Mutating a nanobody against a Roizmanbacteria plasmid stabilization protein

The binder covers a patch of β-strands and neighbouring loops on a plasmid stabilization protein from Candidatus Roizmanbacteria. Hydrophobic side chains form the middle of this patch, with acidic and basic ones around its edge. All structures and binding effects described here are computed predictions, and none has been measured.

Target sequence: MRHVIFTDGFKKQANKLCRKNPSLRKQLAKQFQIFSLGEYSPPIRLHKLRGRRSTQYAIWIESDLRAIAVKDGDAYIFFELAAHDKY

Starting nanobody: QVQLVESGGGLAKPGGSLRLSCVATGTLSNVLAVGWYRQAPGKDRELVAEIRLASGTNYADSVKGRFTISRDDAKNAVYLQMSDLKSEDTAVYYCNIQLIARVSGYYDPPSYWGQGTRVTVSS

This is the structural model for those sequences.
């Protein structure tokens, strides 16, 4: 089981995107449920970012959208939603 | 940009109490941790108390049971209630707020410090 935490910044971003694309709400919920179960699954695509962000992690949400986190102890703190080519 | 303003330091007698305050200006998004550190003359800066988003409240062993950290999100404020003060608590106390940097590696770690507030405990 992975411990998942969301910042206020993440929630604000997610609400904005979900207003524009309502189906994203269900997709976010699905992906974070899978991730929190601790499954290393190809649909999740958990990986470290490169370069100056190499201490941060990304998971796949849909299309080119990724959720980005830092790790603090055994918790993943998600703080950003971004297109893959934007980070 | 975040600015931190500390207050509440001063002189205290052993066994006394002080309340430190730290008020942050600006927008606080993606806060990882808030805390208080202290530095006595000739010593390294050390953690006193912190509230971490992931793991909650932590205290240095030397202050456990005597100090209480708290925060007020509506005021962007962090507090340190100090009780049963001892001479070894004499130090400059610093407020710290750690944010998660959005930009690649910037401000790694993006950590904001106050200017410090002096606490002196003497008979």
């Amino acid at each position: 089981m992975r411990h998942v935490i969301f910042t206020d910044g993440f929630k604000k971003q997610a609400n904005k995107l979900c207003r524009k694309n309502p189906s994203l709400r269900k997709q976010l919920a699905k992906q974070f449920q899978i991730f929190s179960l601790g499954e290393y699954s190809p649909p999740i695509r958990l990986h470290k970012l490169r370069g100056r962000r190499s201490t941060q992690y990304a998971i796949w949400i849909e299309s080119d959208l990724r959720a980005i986190a830092v790790k603090d102890g055994d918790a993943y703190i998600f703080f950003e939603l971004a297109a893959h080519d934007k980070y | 940009q975040v600015q931190l303003v500390e207050s509440g330091g001063g002189l205290a007698k052993p066994g006394g109490s002080l309340r430190l305050s730290c008020v942050a200006t600006g927008t606080l998004s993606n806060v990882l941790a808030v805390g208080w550190y202290r530095q006595a003359p000739g010593k390294d800066r050390e953690l006193v108390a912190e509230i971490r988003l992931a793991s909650g409240t932590n205290y240095a062993d030397s202050v456990k049971g005597r100090f209480t950290i708290s925060r007020d999100d509506a005021k962007n404020a962090v507090y340190l209630q100090m009780s049963d003060l001892k001479s070894e608590d004499t130090a400059v106390y610093y407020c710290n707020i750690q944010l998660i940097a959005r930009v690649s590696g910037y401000y790694d770690p993006p950590s904001y410090w106050g200017q410090g507030t002096r606490v002196t405990v003497s008979s």

Numbering runs sequentially along each chain and follows no antibody scheme. Target residues are labelled as such, and all others belong to the binder.

In the starting model, N30 of CDR1 hydrogen-bonds to target T7, while L53 of CDR2 and I100 of CDR3 cover the hydrophobic target residues I5, V70, I77 and F79. R52 and R102 form salt bridges with target D72 and E80, respectively. Each round mutates the incumbent, the best design so far, and is compared with it.

Round 1. With L32P+D108E, predicted affinity decreases sharply. L32 in CDR1 lies against target D72 in the incumbent, whereas D108 in CDR3 has no stable partner. The variant cannot be placed reliably, so its contacts are unknown. Proline may distort CDR1, but its effect is not separated from that of the glutamate.

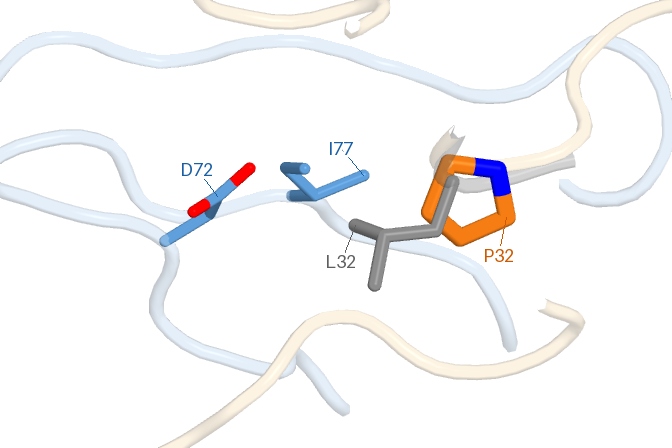
L32P overlaid on the incumbent's pose near target D72 and I77, with the old side chain gray, the new one orange and target residues blue. Each close-up shows one of several predicted models, with close polar atoms joined by dashes; the text goes by what most predictions agree on, which may be fewer bonds.

Round 2. L53Y+S104K decreases predicted affinity and leaves the binding mode uncertain. Before mutation, L53 rests on target I5 and I77, and S104 in CDR3 touches target R52. Tyrosine may be too bulky for the leucine's place, and lysine would bring a positive charge close to an arginine.

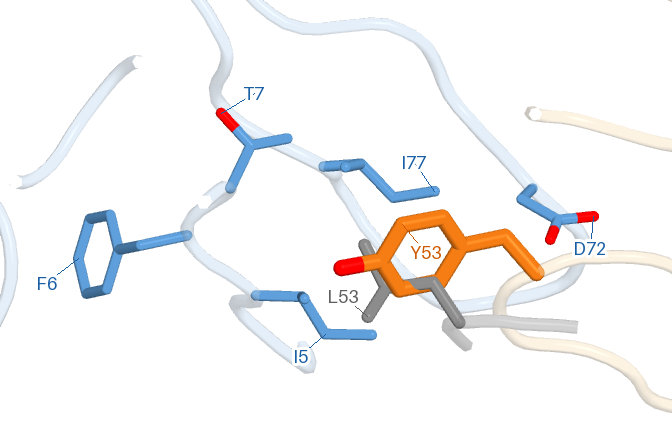
L53Y with target I5, F6, T7, D72 and I77.

Round 3. N30W+I100M produces a large decrease in predicted affinity. Tryptophan replaces a small amide that bonds to target T7 and touches target F79, while flexible methionine replaces a branched side chain seated on target V70, I77 and F79. No dependable pose emerges, and either mutation could be responsible.

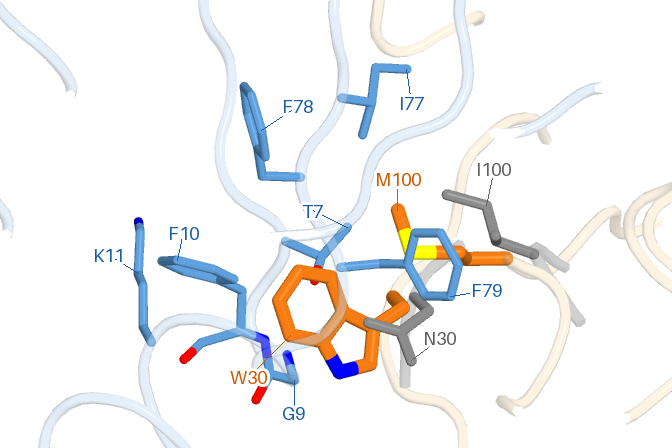
N30W+I100M overlaid on the incumbent's pose, among target T7, I77 and F79.

Round 4. For N30Q+R52Q, predicted affinity again decreases steeply, and the complex is too uncertain to inspect. Glutamine at position 30 keeps the amide but extends it, perhaps beyond the spacing that suits target T7. At position 52 it removes the charge needed for the salt bridge with target D72.

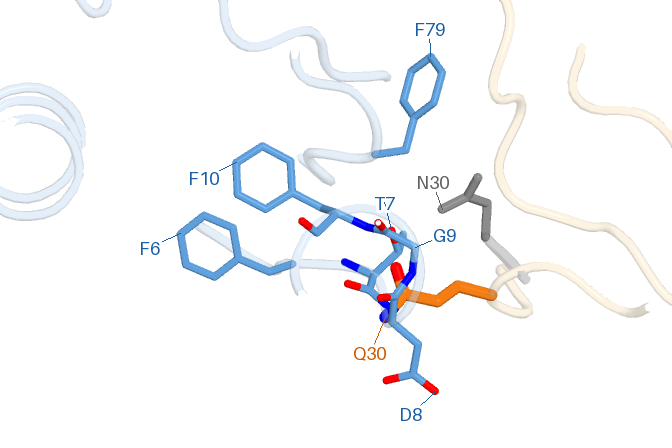
N30Q overlaid on the incumbent's pose beside target T7, G9 and F79.

Round 5. L32N+R52H decreases predicted affinity by a wide margin. Both original residues meet target D72, the leucine by packing and the arginine by charge pairing. Asparagine offers less nonpolar surface, and histidine is shorter than arginine and mostly neutral. These are plausible costs, though the model settles on no trustworthy arrangement in which to check them.

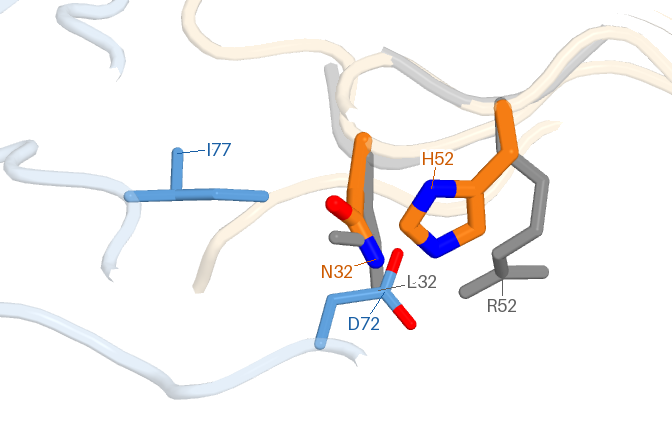
L32N+R52H overlaid on the incumbent's pose near target D72 and I77.

Round 6. Predicted affinity under R102N+S104W decreases. R102 in CDR3 forms a salt bridge with target E80 and a backbone hydrogen bond to target R53, but asparagine only grazes these residues and target F79. W104 gives up the serine's contact with target R52 and merely brushes target K86, so its large ring appears to replace little of what is lost.

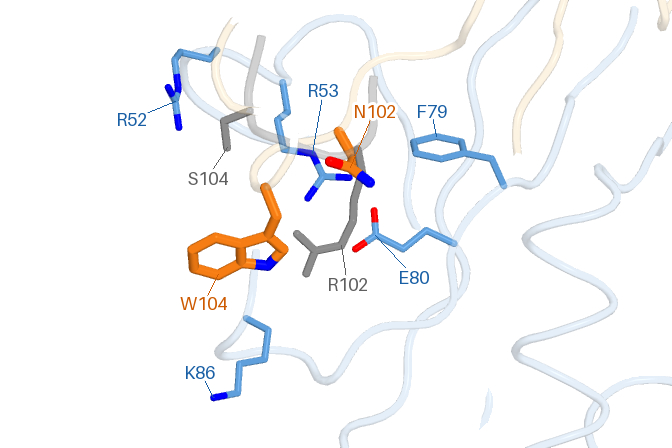
R102N+S104W with target R52, R53, F79, E80 and K86.

Round 7. L32H+I100V also decreases predicted affinity. Histidine makes only glancing contact with target D72 and I77. Valine, a carbon smaller than isoleucine, keeps target V70 and F79 but no longer reaches target I77. Looser packing at both positions is a likely explanation, and the starting design remains the incumbent.

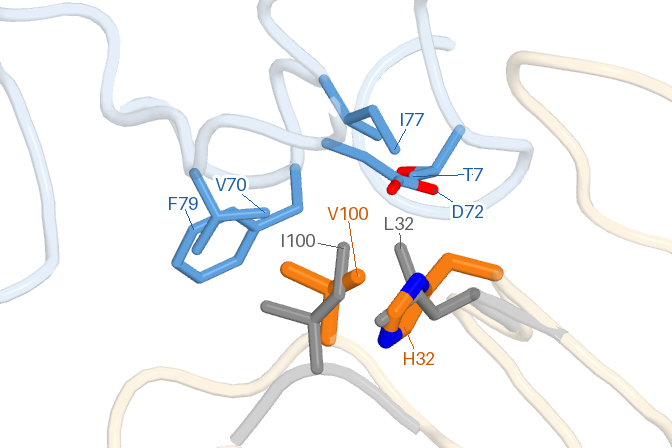
L32H+I100V with target V70, D72, I77 and F79.

Round 8. With S29D+P109R, predicted affinity increases. Neither original residue has a stable contact. D29 in CDR1 now reaches a target helix, forming backbone-to-backbone hydrogen bonds with target D8 and G9, packing against target G9 and K12, and making a salt bridge with that lysine. R109 in CDR3 hydrogen-bonds to the backbone of target K71. The nanobody shifts, bringing L32 onto target I77 and Y106 onto target R52, while A101 and R102 lose their backbone bonds to target Q56 and R53. The new polar contacts seem to outweigh these losses, and both mutations are carried forward.

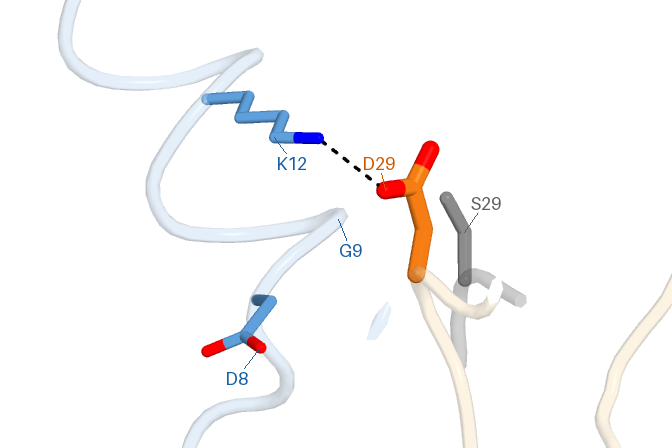
S29D with target D8, G9 and K12.

Round 9. I100L+Y107W decreases predicted affinity relative to the new incumbent. Leucine touches target V70 and F79 just as isoleucine does. Tryptophan at position 107 of CDR3 retains the tyrosine's packing on target F79 and E80, adds target R53, and hydrogen-bonds to target E80. The contacts, which look richer, do not explain the result.

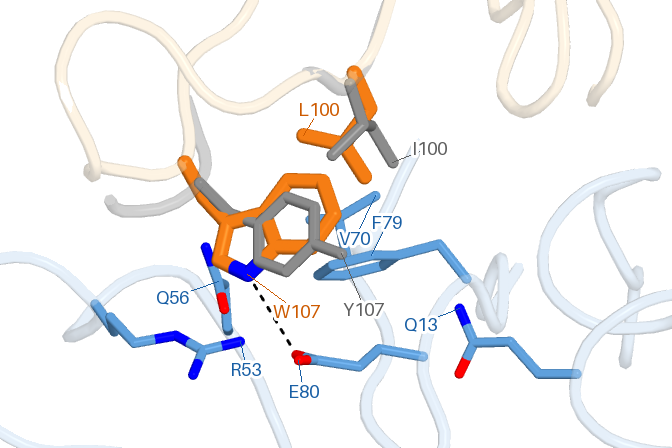
I100L+Y107W with target R53, V70, F79 and E80.

Round 10. L28I+R52E leads to a decrease in predicted affinity. Position 28 in CDR1 has no lasting contact with either side chain, which makes the charge reversal the likelier cause. E52 cannot pair with target D72 and finds no other partner. In the shifted pose, A54 leaves target D72, Y106 leaves target R52, and the binder's D73 comes near the like-charged target D8. Contacts regained by N30 and A101 apparently do not compensate.

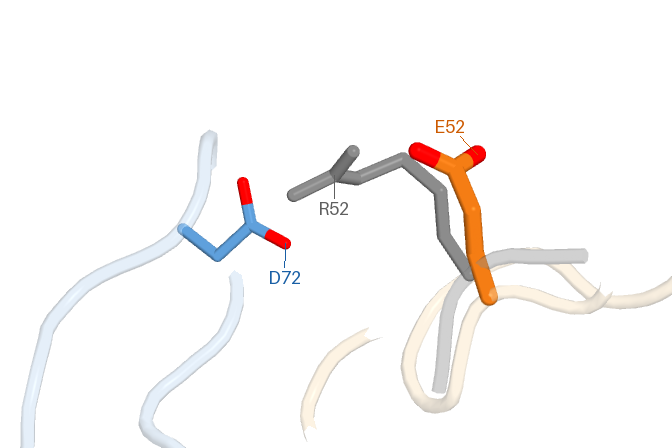
R52E with target D72.

Round 11. R52L+A54F decreases predicted affinity substantially, and no credible pose is obtained. Both CDR2 residues contact target D72 in the incumbent. Leucine cannot form the salt bridge, and phenylalanine puts a large nonpolar ring where a methyl group meets the carboxylate. Lost charge pairing and crowding may both contribute.

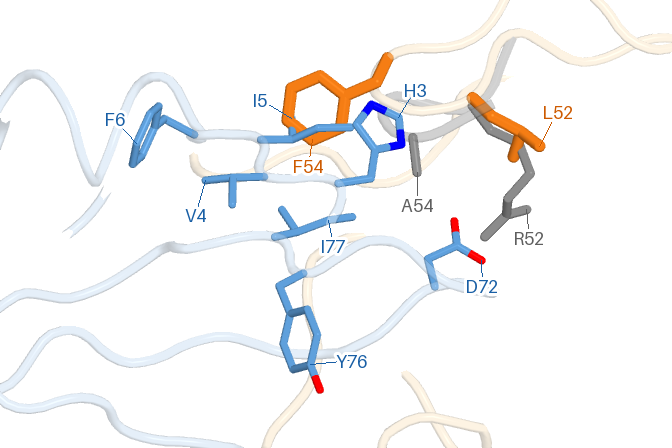
R52L+A54F overlaid on the incumbent's pose, with target H3, I5, D72 and I77.

Round 12. L53I+R109P leaves predicted affinity essentially unchanged, and the incumbent stays. I53 extends the leucine's contact with target I5 to target T7 and I77, while the restored proline gives up the bond to target K71. L32 moves from target I77 to D72, and N30 and Y106 lose some packing. The tie suggests that D29 supplies much of the gain in round 8, although I53 could be offsetting the loss of R109.

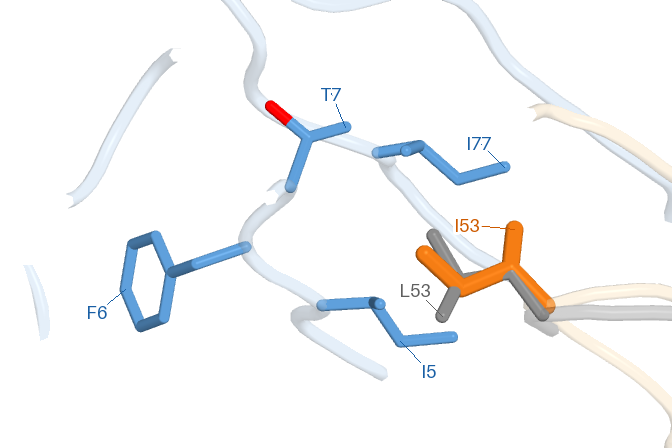
L53I with target I5, F6, T7 and I77.

Round 13. When L32P+R109K is applied, predicted affinity decreases. Proline scarcely reaches target I77, on which leucine packs. Lysine preserves the positive charge but not the hydrogen bond to the target K71 backbone, and Y106 loses target R52. Since round 12 tolerates the loss of that bond, the proline at position 32 is the stronger suspect.

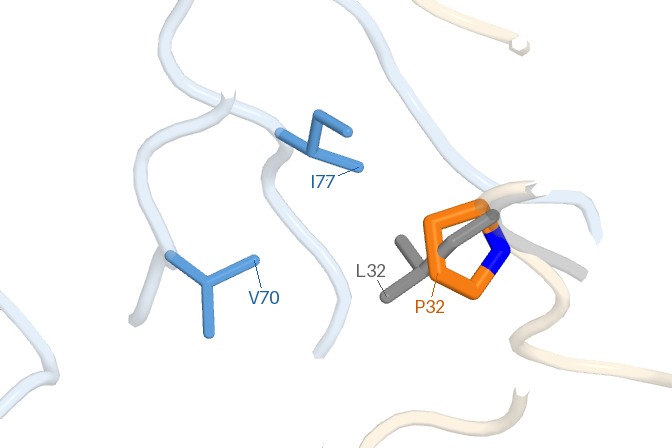
L32P with target V70 and I77.

Round 14. S104G+Y106T increases predicted affinity. The mutated CDR3 residues themselves add little: G104 lightly touches target R52, where the serine had no stable contact, and T106 packs against that arginine as the tyrosine did. Around them, V103 gains a backbone hydrogen bond to target R52, Y107 adds packing on target R53, and L32 reaches target V70. Smaller residues may let CDR3 settle closer to the target loop, though the two effects cannot be separated. Both mutations join the incumbent.

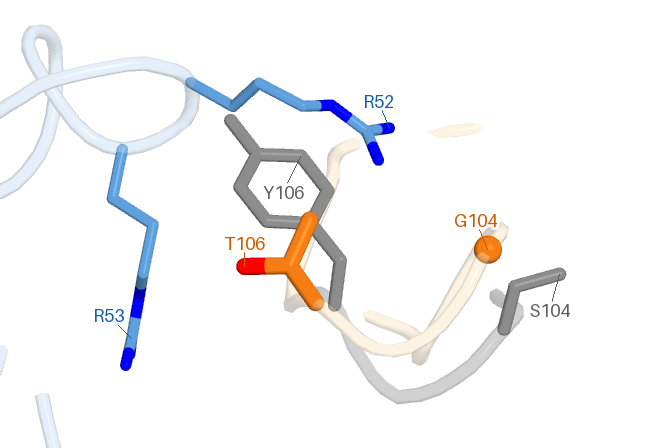
S104G+Y106T with target R52 and R53.

Round 15. N30R+I100A brings a large decrease in predicted affinity. R30 touches target F79 but loses the hydrogen bond and packing at target T7, and A100 keeps target F79 while losing target V70. Neighbouring D29 also loses its backbone bond to target D8 and its salt bridge with target K12. V103 and D108 pick up contacts at the basic rim, which seem a poor exchange for a loosened CDR1 and thinner hydrophobic packing.

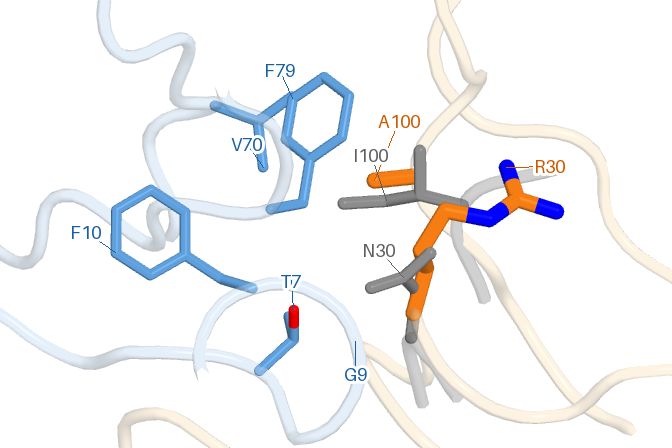
N30R+I100A with target T7, G9, V70 and F79.

Round 16. With N30D+Y107H, predicted affinity decreases strongly. D30 preserves the asparagine's contacts with target T7. H107, however, retains neither the tyrosine's packing on target R53, F79 and E80 nor its backbone bond to target Q56. The pose shifts, R102 moves onto target F79, and D29 loses its backbone bonds to target D8 and G9. Loss of the tyrosine probably matters, but a second acid beside D29 may also disturb CDR1.

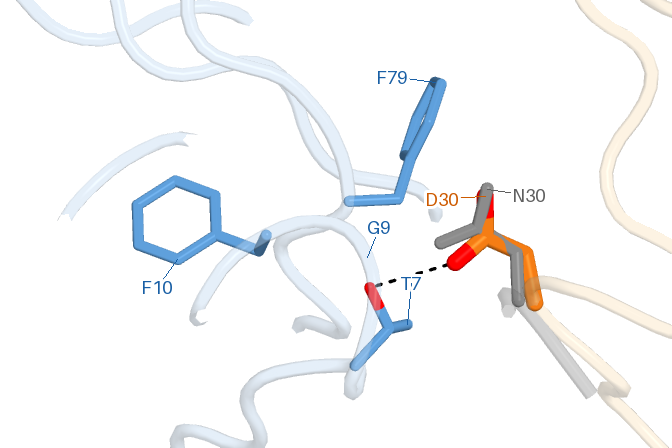
N30D with target T7, G9, F10 and F79.

Round 17. A54L+V103Q decreases predicted affinity. Leucine spreads beyond target D72 onto target I5, A75 and I77, yet the binder's R52 loses its salt bridge with target D72, possibly through crowding. Q103 only skims target R52 and R53, without the valine's backbone hydrogen bond. A101 and R102 recover their earlier backbone bonds, but N30 and L32 lose packing on target T7 and V70, respectively.

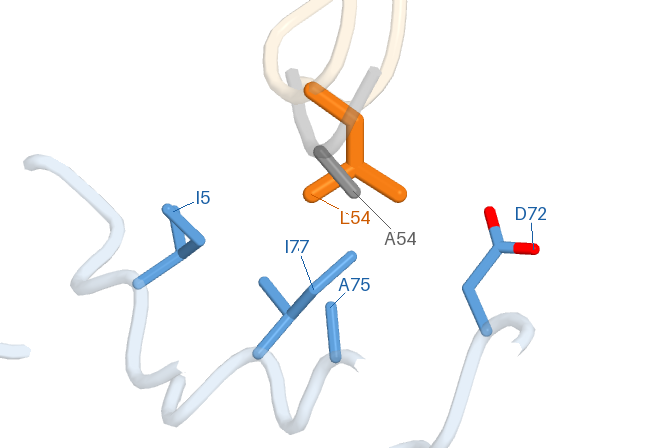
A54L with target I5, D72, A75 and I77.

Round 18. For I100M+R109I, predicted affinity decreases greatly. Methionine still contacts target V70 and F79. I109 loses the arginine's hydrogen bond to target K71 and most of its packing on target V70. L32 also leaves target V70, and V103 loses its bond to target R52. Poorer coverage of target V70 may contribute, but the contacts only partly explain so large a decrease.

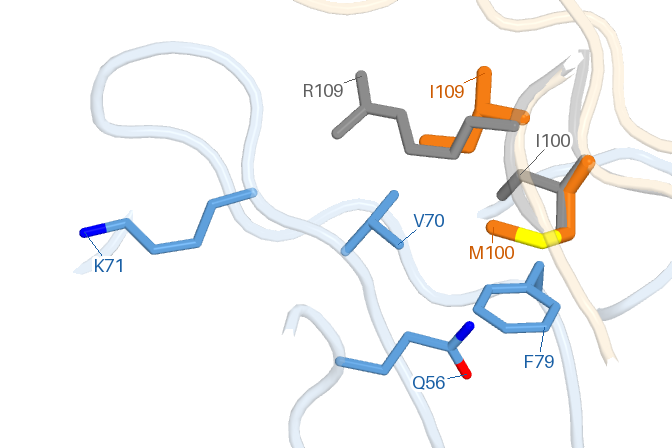
I100M+R109I with target Q56, V70, K71 and F79.

The best design overall is the incumbent from round 14, which carries S29D+S104G+Y106T+P109R. Its predicted affinity is far higher than that of the starting nanobody, and its interface is modelled with confidence.

Final nanobody: QVQLVESGGGLAKPGGSLRLSCVATGTLDNVLAVGWYRQAPGKDRELVAEIRLASGTNYADSVKGRFTISRDDAKNAVYLQMSDLKSEDTAVYYCNIQLIARVGGTYDRPSYWGQGTRVTVSS

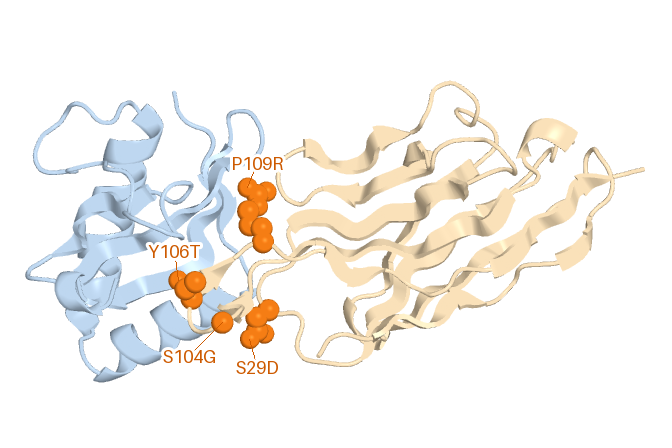
The final complex, with the target pale blue, the binder pale orange and the side chains that differ from the start shown as orange spheres.

Because every mutation was tested in a pair, the preferences of single positions are inferences. At the centre of the site, the predictions favor aliphatic side chains of matching shape: L32 on target V70 and I77, I100 on target V70 and F79, and leucine or perhaps isoleucine at position 53 on target I5 and T7. Around this centre they favor an acid at position 29 facing target K12 and the adjoining helix backbone, asparagine at 30 for target T7, and arginine at 52 for target D72, with a small alanine at 54.

In CDR3, the predictions favor Y107 across target R53, F79 and E80, together with small residues at 104 and 106 and the V103 backbone bonded to target R52. R109 suits target V70 and K71, although proline there is tolerated alongside L53I. They disfavor removing the positive charge at 52, putting proline or polar residues at 32, replacing N30 or I100 even conservatively, and adding bulk at 54 or 104. A larger side chain that touches more of this target does not necessarily raise predicted affinity.